Mutations in a minibinder designed against chromobox protein-like protein 5

The target is chromobox protein-like protein 5 from Attini ants, or possibly a single domain of it. Its binding site is mainly helical, with nonpolar and aromatic side chains bordered by charged ones.

Target sequence: MKDDSRIQGFKRELEADKILGSADDNGKLMYLMQWKGTDAVDMVSASEANAKCPQIVIRFYEERITWKRAKVKP

The starting design is an 84-residue minibinder that meets this site chiefly through its first and third helices.

Starting sequence: NESPFEKFLQLLRKFLEEDVSEEELKELINQAEKVHESMVNGYNEYKEDVKGSESEEAKKILKNYERAIEILKRIIEKLKEQLN

This is the structural model for those sequences.
Amino acid sequence: MKDDSRIQGFKRELEADKILGSADDNGKLMYLMQWKGTDAVDMVSASEANAKCPQIVIRFYEERITWKRAKVKP
Amino acid sequence: NESPFEKFLQLLRKFLEEDVSEEELKELINQAEKVHESMVNGYNEYKEDVKGSESEEAKKILKNYERAIEILKRIIEKLKEQLN
């Protein structure tokens, strides 16, 4: 398998599938994005993801809210 | 420079990463409701703009709007449950 590092993120021109996690890159929020039609994952900026696939971003945070509630039990 | 959506997400990340005050939670809920209203308005406007179109791109955009609105509604409900 050949991984072409010059084609990454939204330049792949693939539909975003799911955000797997987030990371801070020197004060810049990044998401690890899984793409439809490939096994590849890569980092995209939060600003670009917010603009291009907000439904994917919101789903990621909803899952995190659900997980937080399960940990906070009376 | 910061969009209403980005402000909402900033507050939500704080809520997920830290203990927040009741006042901060109420602010988060208020911002979430503003974003929800904006998305519904944008959805309705786009839906009217493409009315009668059979474009697959338009259908995909409409579905993505619907998914985002539904998820945001669920987020607001979950946040309000934390308030009481």

All structures and binding outcomes here come from computation, not measurement. Mutations always refer to the binder.

Trial 1. Predicted affinity after L12I stands about level with that of the starting design. In helix 1, isoleucine lies against target Tyr61 and Ile65 just as leucine does, suggesting that this nonpolar contact tolerates a change in branching. The mutation is not kept.

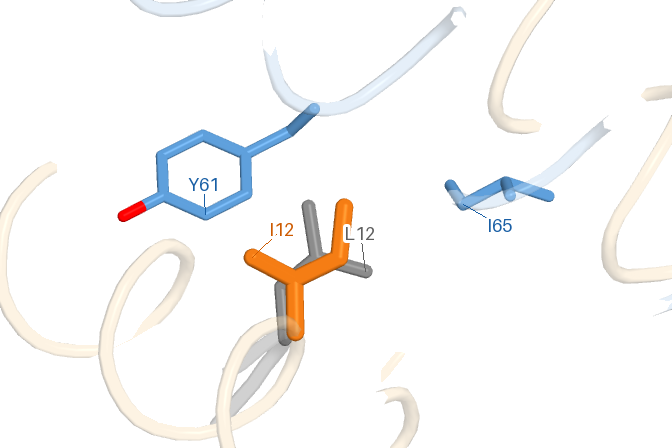
L12I beside target Tyr61 and Ile65, with the old side chain in gray, the new one in orange and target residues in blue. Only one of the repeated predictions is pictured each time, with dashes for its possible hydrogen bonds; a bond that most other predictions lack is treated as absent in the text.

Trial 2. The affinity of the F5R, L16R, N64G, R74E variant is estimated to be far lower than that of the starting design. No reliable complex is modelled. Charges replace Phe5, which covers target Pro54 and Ile58, and Leu16, which meets target Tyr61 and Ile65. Glycine cannot make Asn64's side-chain hydrogen bond to target Gln55, and glutamate would repel Arg74's partner, target Glu62. Any of these could contribute.

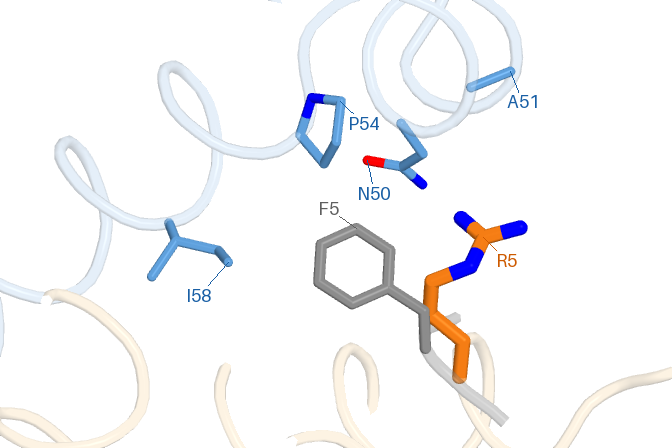
F5R laid onto the earlier pose, near target Asn50, Pro54 and Ile58.

Trial 3. L9K appears severely detrimental to predicted binding. Leu9 in helix 1 rests on target Val57 and Tyr61, whereas the lysine variant has no dependable placement. Burying a charge against these side chains is probably too costly.

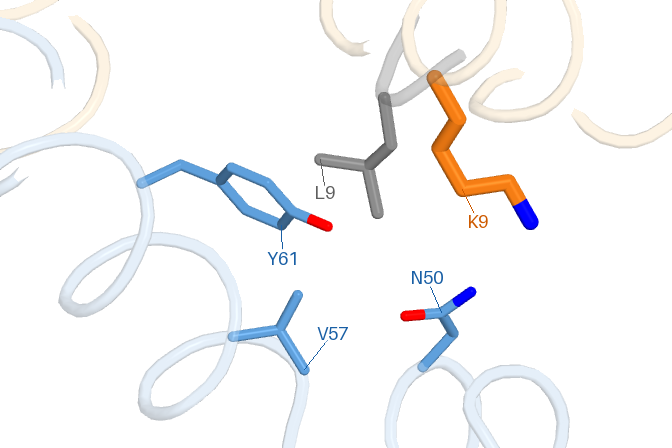
L9K laid onto the earlier pose, near target Asn50, Val57 and Tyr61.

Trial 4. Computed affinity after F5I, R74Y, I75M and E81S falls far below that of the starting design. The binding arrangement becomes uncertain. The variant loses the Phe5 ring and Arg74's salt bridge to target Glu62, and reshapes Ile75's contact with target Glu62 and Ile65. Glu81 has no steady contact to lose. The individual effects cannot be separated.

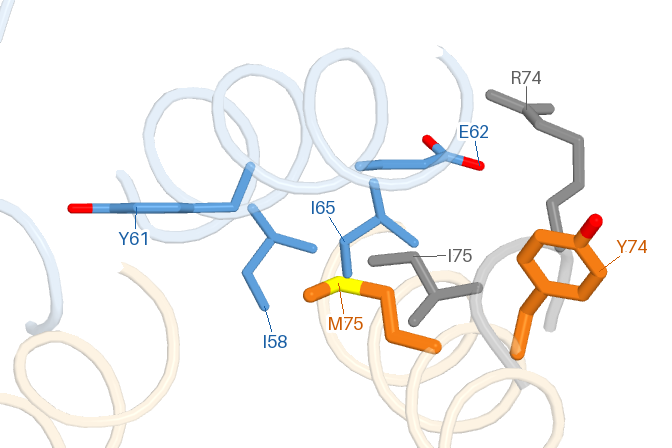
I75M and R74Y near target Ile58, Tyr61, Glu62 and Ile65.

Trial 5. The R13T, R74Y variant is estimated to bind far more weakly than the starting design. Again, no convincing complex emerges. Threonine is probably too short to reach target Leu29 and Tyr61 as Arg13 does, and tyrosine cannot replace Arg74's charge pairing with target Glu62. Either loss may matter.

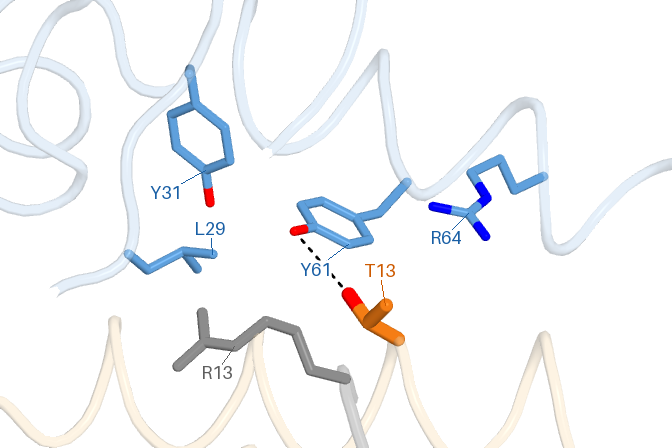
R13T near target Leu29, Tyr31, Tyr61 and Arg64.

Trial 6. F15Y with I71T appears beneficial to predicted binding. In helix 1, Tyr15 retains phenylalanine's packing and backbone hydrogen bond with target Lys68. In helix 3, the smaller Thr71 still meets target Ile58 and Glu62 but no longer Arg59, while binder Arg74 stops packing against target Glu62. These contacts do not explain the gain. Both mutations are carried forward.

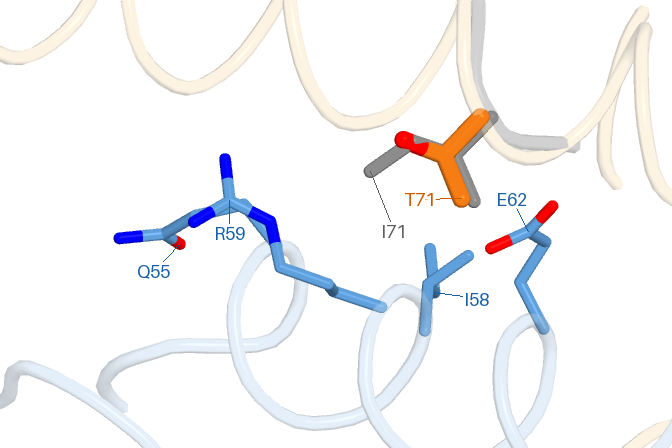
I71T near target Gln55, Ile58, Arg59 and Glu62.

Trial 7. Modelled affinity after F5Y stands far below that of the best design so far. In helix 1, tyrosine touches the same target residues as phenylalanine: Asn50, Pro54 and Ile58. The contacts alone give no explanation, though the added hydroxyl may be hard to accommodate on this largely nonpolar patch.

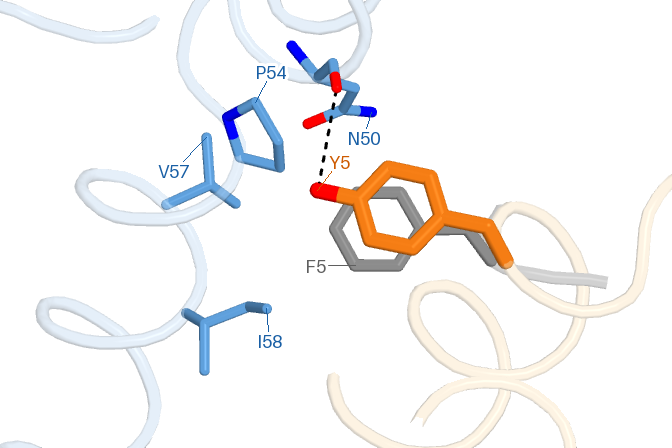
F5Y near target Asn50, Pro54, Val57 and Ile58.

Trial 8. The affinity of the L9Q, L12R, L16M, R67E variant is estimated to be far lower than that of the best design so far. Its position on the target is unresolved. All three helix 1 leucines normally contact target Tyr61, and two become polar or charged, a plausible cause. Arg67 only grazes target Gln55, and the effect of replacing it cannot be read here.

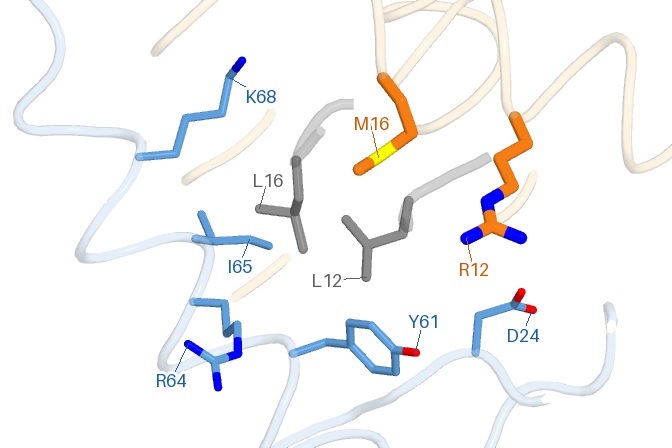
L16M and L12R laid onto the earlier pose, near target Tyr61, Arg64, Ile65 and Lys68.

Trial 9. F5A with E6D appears strongly detrimental to predicted binding. The model finds no trustworthy complex. Alanine cannot cover target Asn50, Pro54 and Ile58 as Phe5 does, while Glu6 merely brushes target Asn50. Loss of the ring is the likelier cause, though it is not isolated.

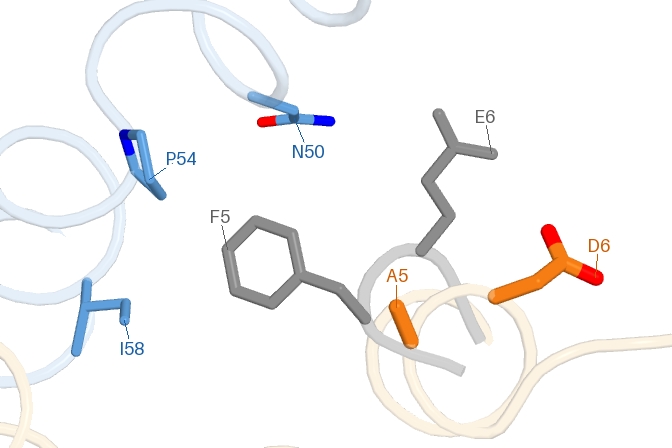
F5A and E6D laid onto the earlier pose, near target Asn50, Pro54 and Ile58.

Trial 10. Predicted affinity after R67E stands above that of the best design so far. Arg67 in helix 3 makes little contact and, in the starting design, lies near the like-charged target Arg59. Glu67 forms a salt bridge with that arginine and packs against target Gln55, so charge complementarity probably explains the gain. R67E is carried forward.

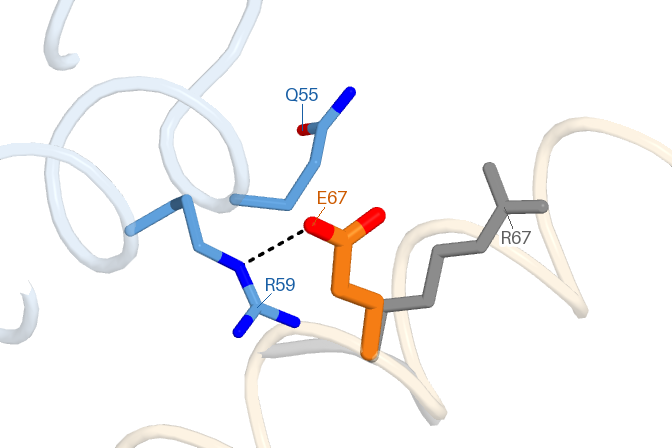
R67E near target Gln55 and Arg59.

Trial 11. The E22D, A68F variant's affinity is estimated to be close to that of the best design so far. Position 22 stays off the interface. In helix 3, Phe68 extends alanine's contact with target Gln55 to Pro54 and Ile58. Neighboring contacts shift: binder Leu72 and Ile75 gain target Ile58, Met39 loses it, and Phe5 replaces Leu9 on target Val57. The ring seems to redistribute packing without improving it, and neither mutation is kept.

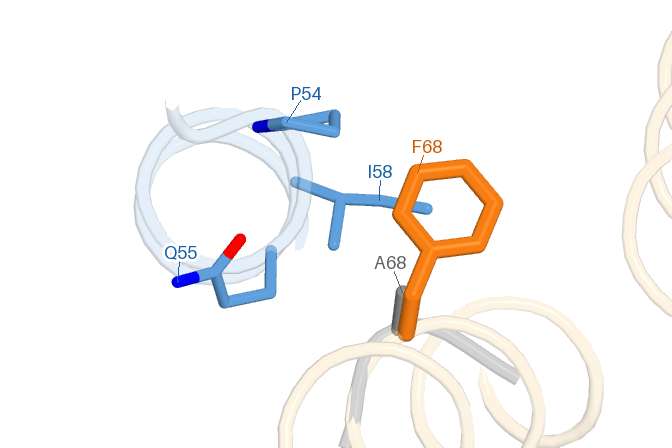
A68F near target Pro54, Gln55 and Ile58.

Trial 12. F5I appears highly detrimental to predicted binding. Of phenylalanine's three target partners, isoleucine keeps only Pro54, losing Asn50 and Ile58. Binder Leu9 picks up target Asn50, and Glu67 loses its packing on target Gln55. Nonpolar character alone seems insufficient without the ring's reach.

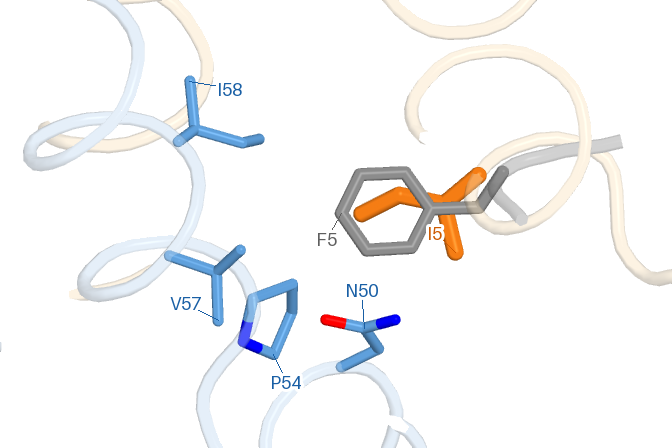
F5I near target Asn50, Pro54, Val57 and Ile58.

Trial 13. Computed affinity after F5Y, now tested alongside the retained Glu67, stands below that of the best design so far. Tyr5 preserves phenylalanine's contacts and adds a hydrogen bond to the backbone of target Pro54, while Glu67 ceases to pack on target Gln55. The drop is milder than in trial 7, but the new bond apparently does not repay the cost of accommodating the hydroxyl.

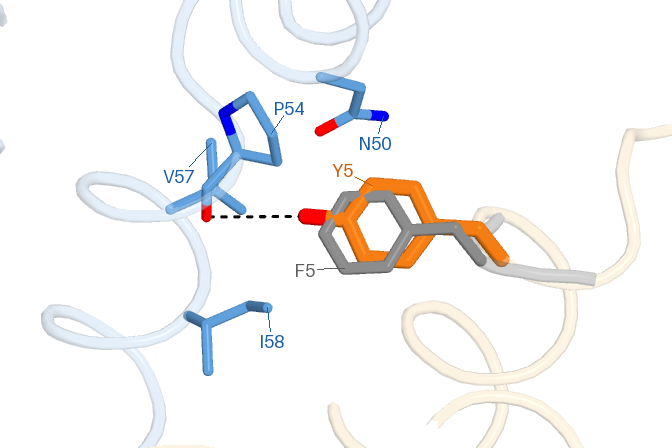
F5Y near target Asn50, Pro54, Val57 and Ile58.

Trial 14. The N1S, M39F, K60R, Q82E variant's affinity is estimated to be higher than that of the best design so far. In helix 2, Phe39 adds target Pro54 to methionine's contact with Ile58. Arg60 still touches target Glu15 but lacks lysine's salt bridge, and Ser1 and Glu82 make no steady contact. Elsewhere, binder Arg13 gains a hydrogen bond to target Tyr61, Leu72 reaches target Ile58, and Lys78 reaches target Arg69. Fuller nonpolar packing may help, but no mutation is isolated. All four are carried forward.

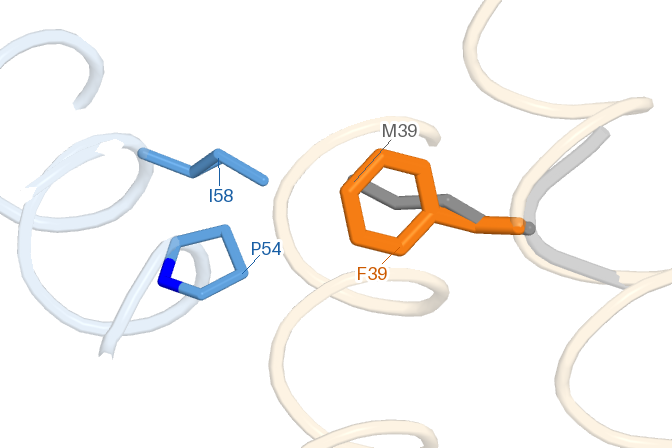
M39F near target Pro54 and Ile58.

Trial 15. Together, P4L, N30S, T71I and E82D appear inconsequential for predicted binding. Positions 4 and 30 remain away from the target. Ile71 restores contact with target Arg59, and Asp82 gains a salt bridge with target Arg69. These added contacts bring no clear benefit, and threonine does not seem essential at position 71. None is kept.

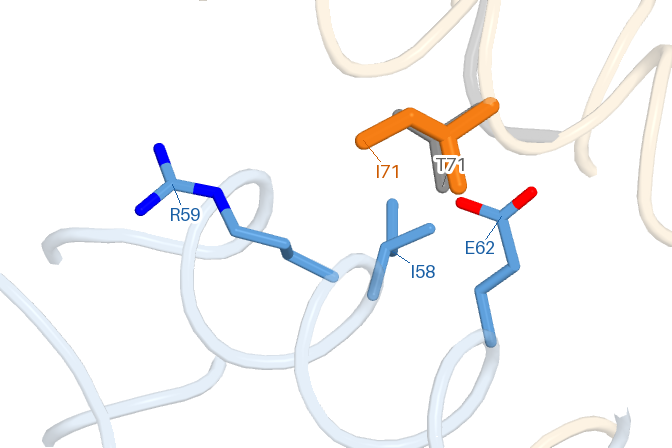
T71I near target Ile58, Arg59 and Glu62.

Trial 16. Predicted affinity after E57K and K78I stands about level with that of the best design so far. Position 57 has no steady target contact. In helix 3, Ile78 retains packing on target Ile65 and Arg69 but loses lysine's salt bridge to Glu62 and hydrogen bond to Thr66. Binder Tyr15 gains contact with target Ile65, and Arg60 pairs with target Glu15, possibly compensating. Neither mutation is kept.

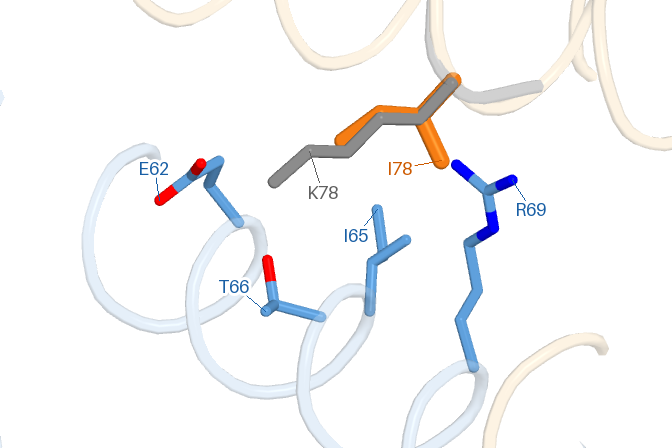
K78I near target Glu62, Ile65, Thr66 and Arg69.

The best design overall is that of trial 14, carrying N1S, F15Y, M39F, K60R, R67E, I71T and Q82E. It has a confidently modelled interface and is predicted to bind far better than the starting design.

Final sequence: SESPFEKFLQLLRKYLEEDVSEEELKELINQAEKVHESFVNGYNEYKEDVKGSESEEAKRILKNYEEAIETLKRIIEKLKEELN

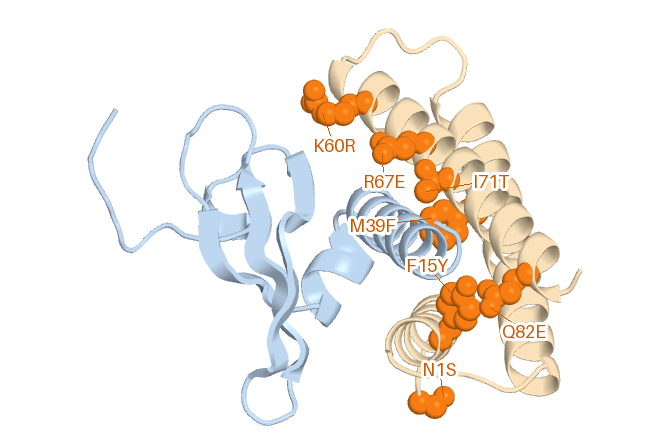
The final complex, with the target in pale blue, the binder in pale orange and side chains that differ from the start as orange spheres.

The predictions favor nonpolar coverage of target Pro54, Val57, Ile58, Tyr61 and Ile65. On the binder, this means phenylalanine at position 5, leucine at 9, and leucine or isoleucine at 12. Leu16, Phe39 and Ile75 extend that surface, although their individual contributions are untested. At the polar border, the clearest preference is for glutamate at binder position 67, facing target Arg59. Binder Arg13 against target Tyr61 and Arg74 against target Glu62 are prudent to retain, while positions 68, 71 and 78 seem more tolerant. The predictions argue against shrinking Phe5 or adding a hydroxyl to it, placing charges in the nonpolar face of helix 1, and setting a positive charge opposite target Arg59.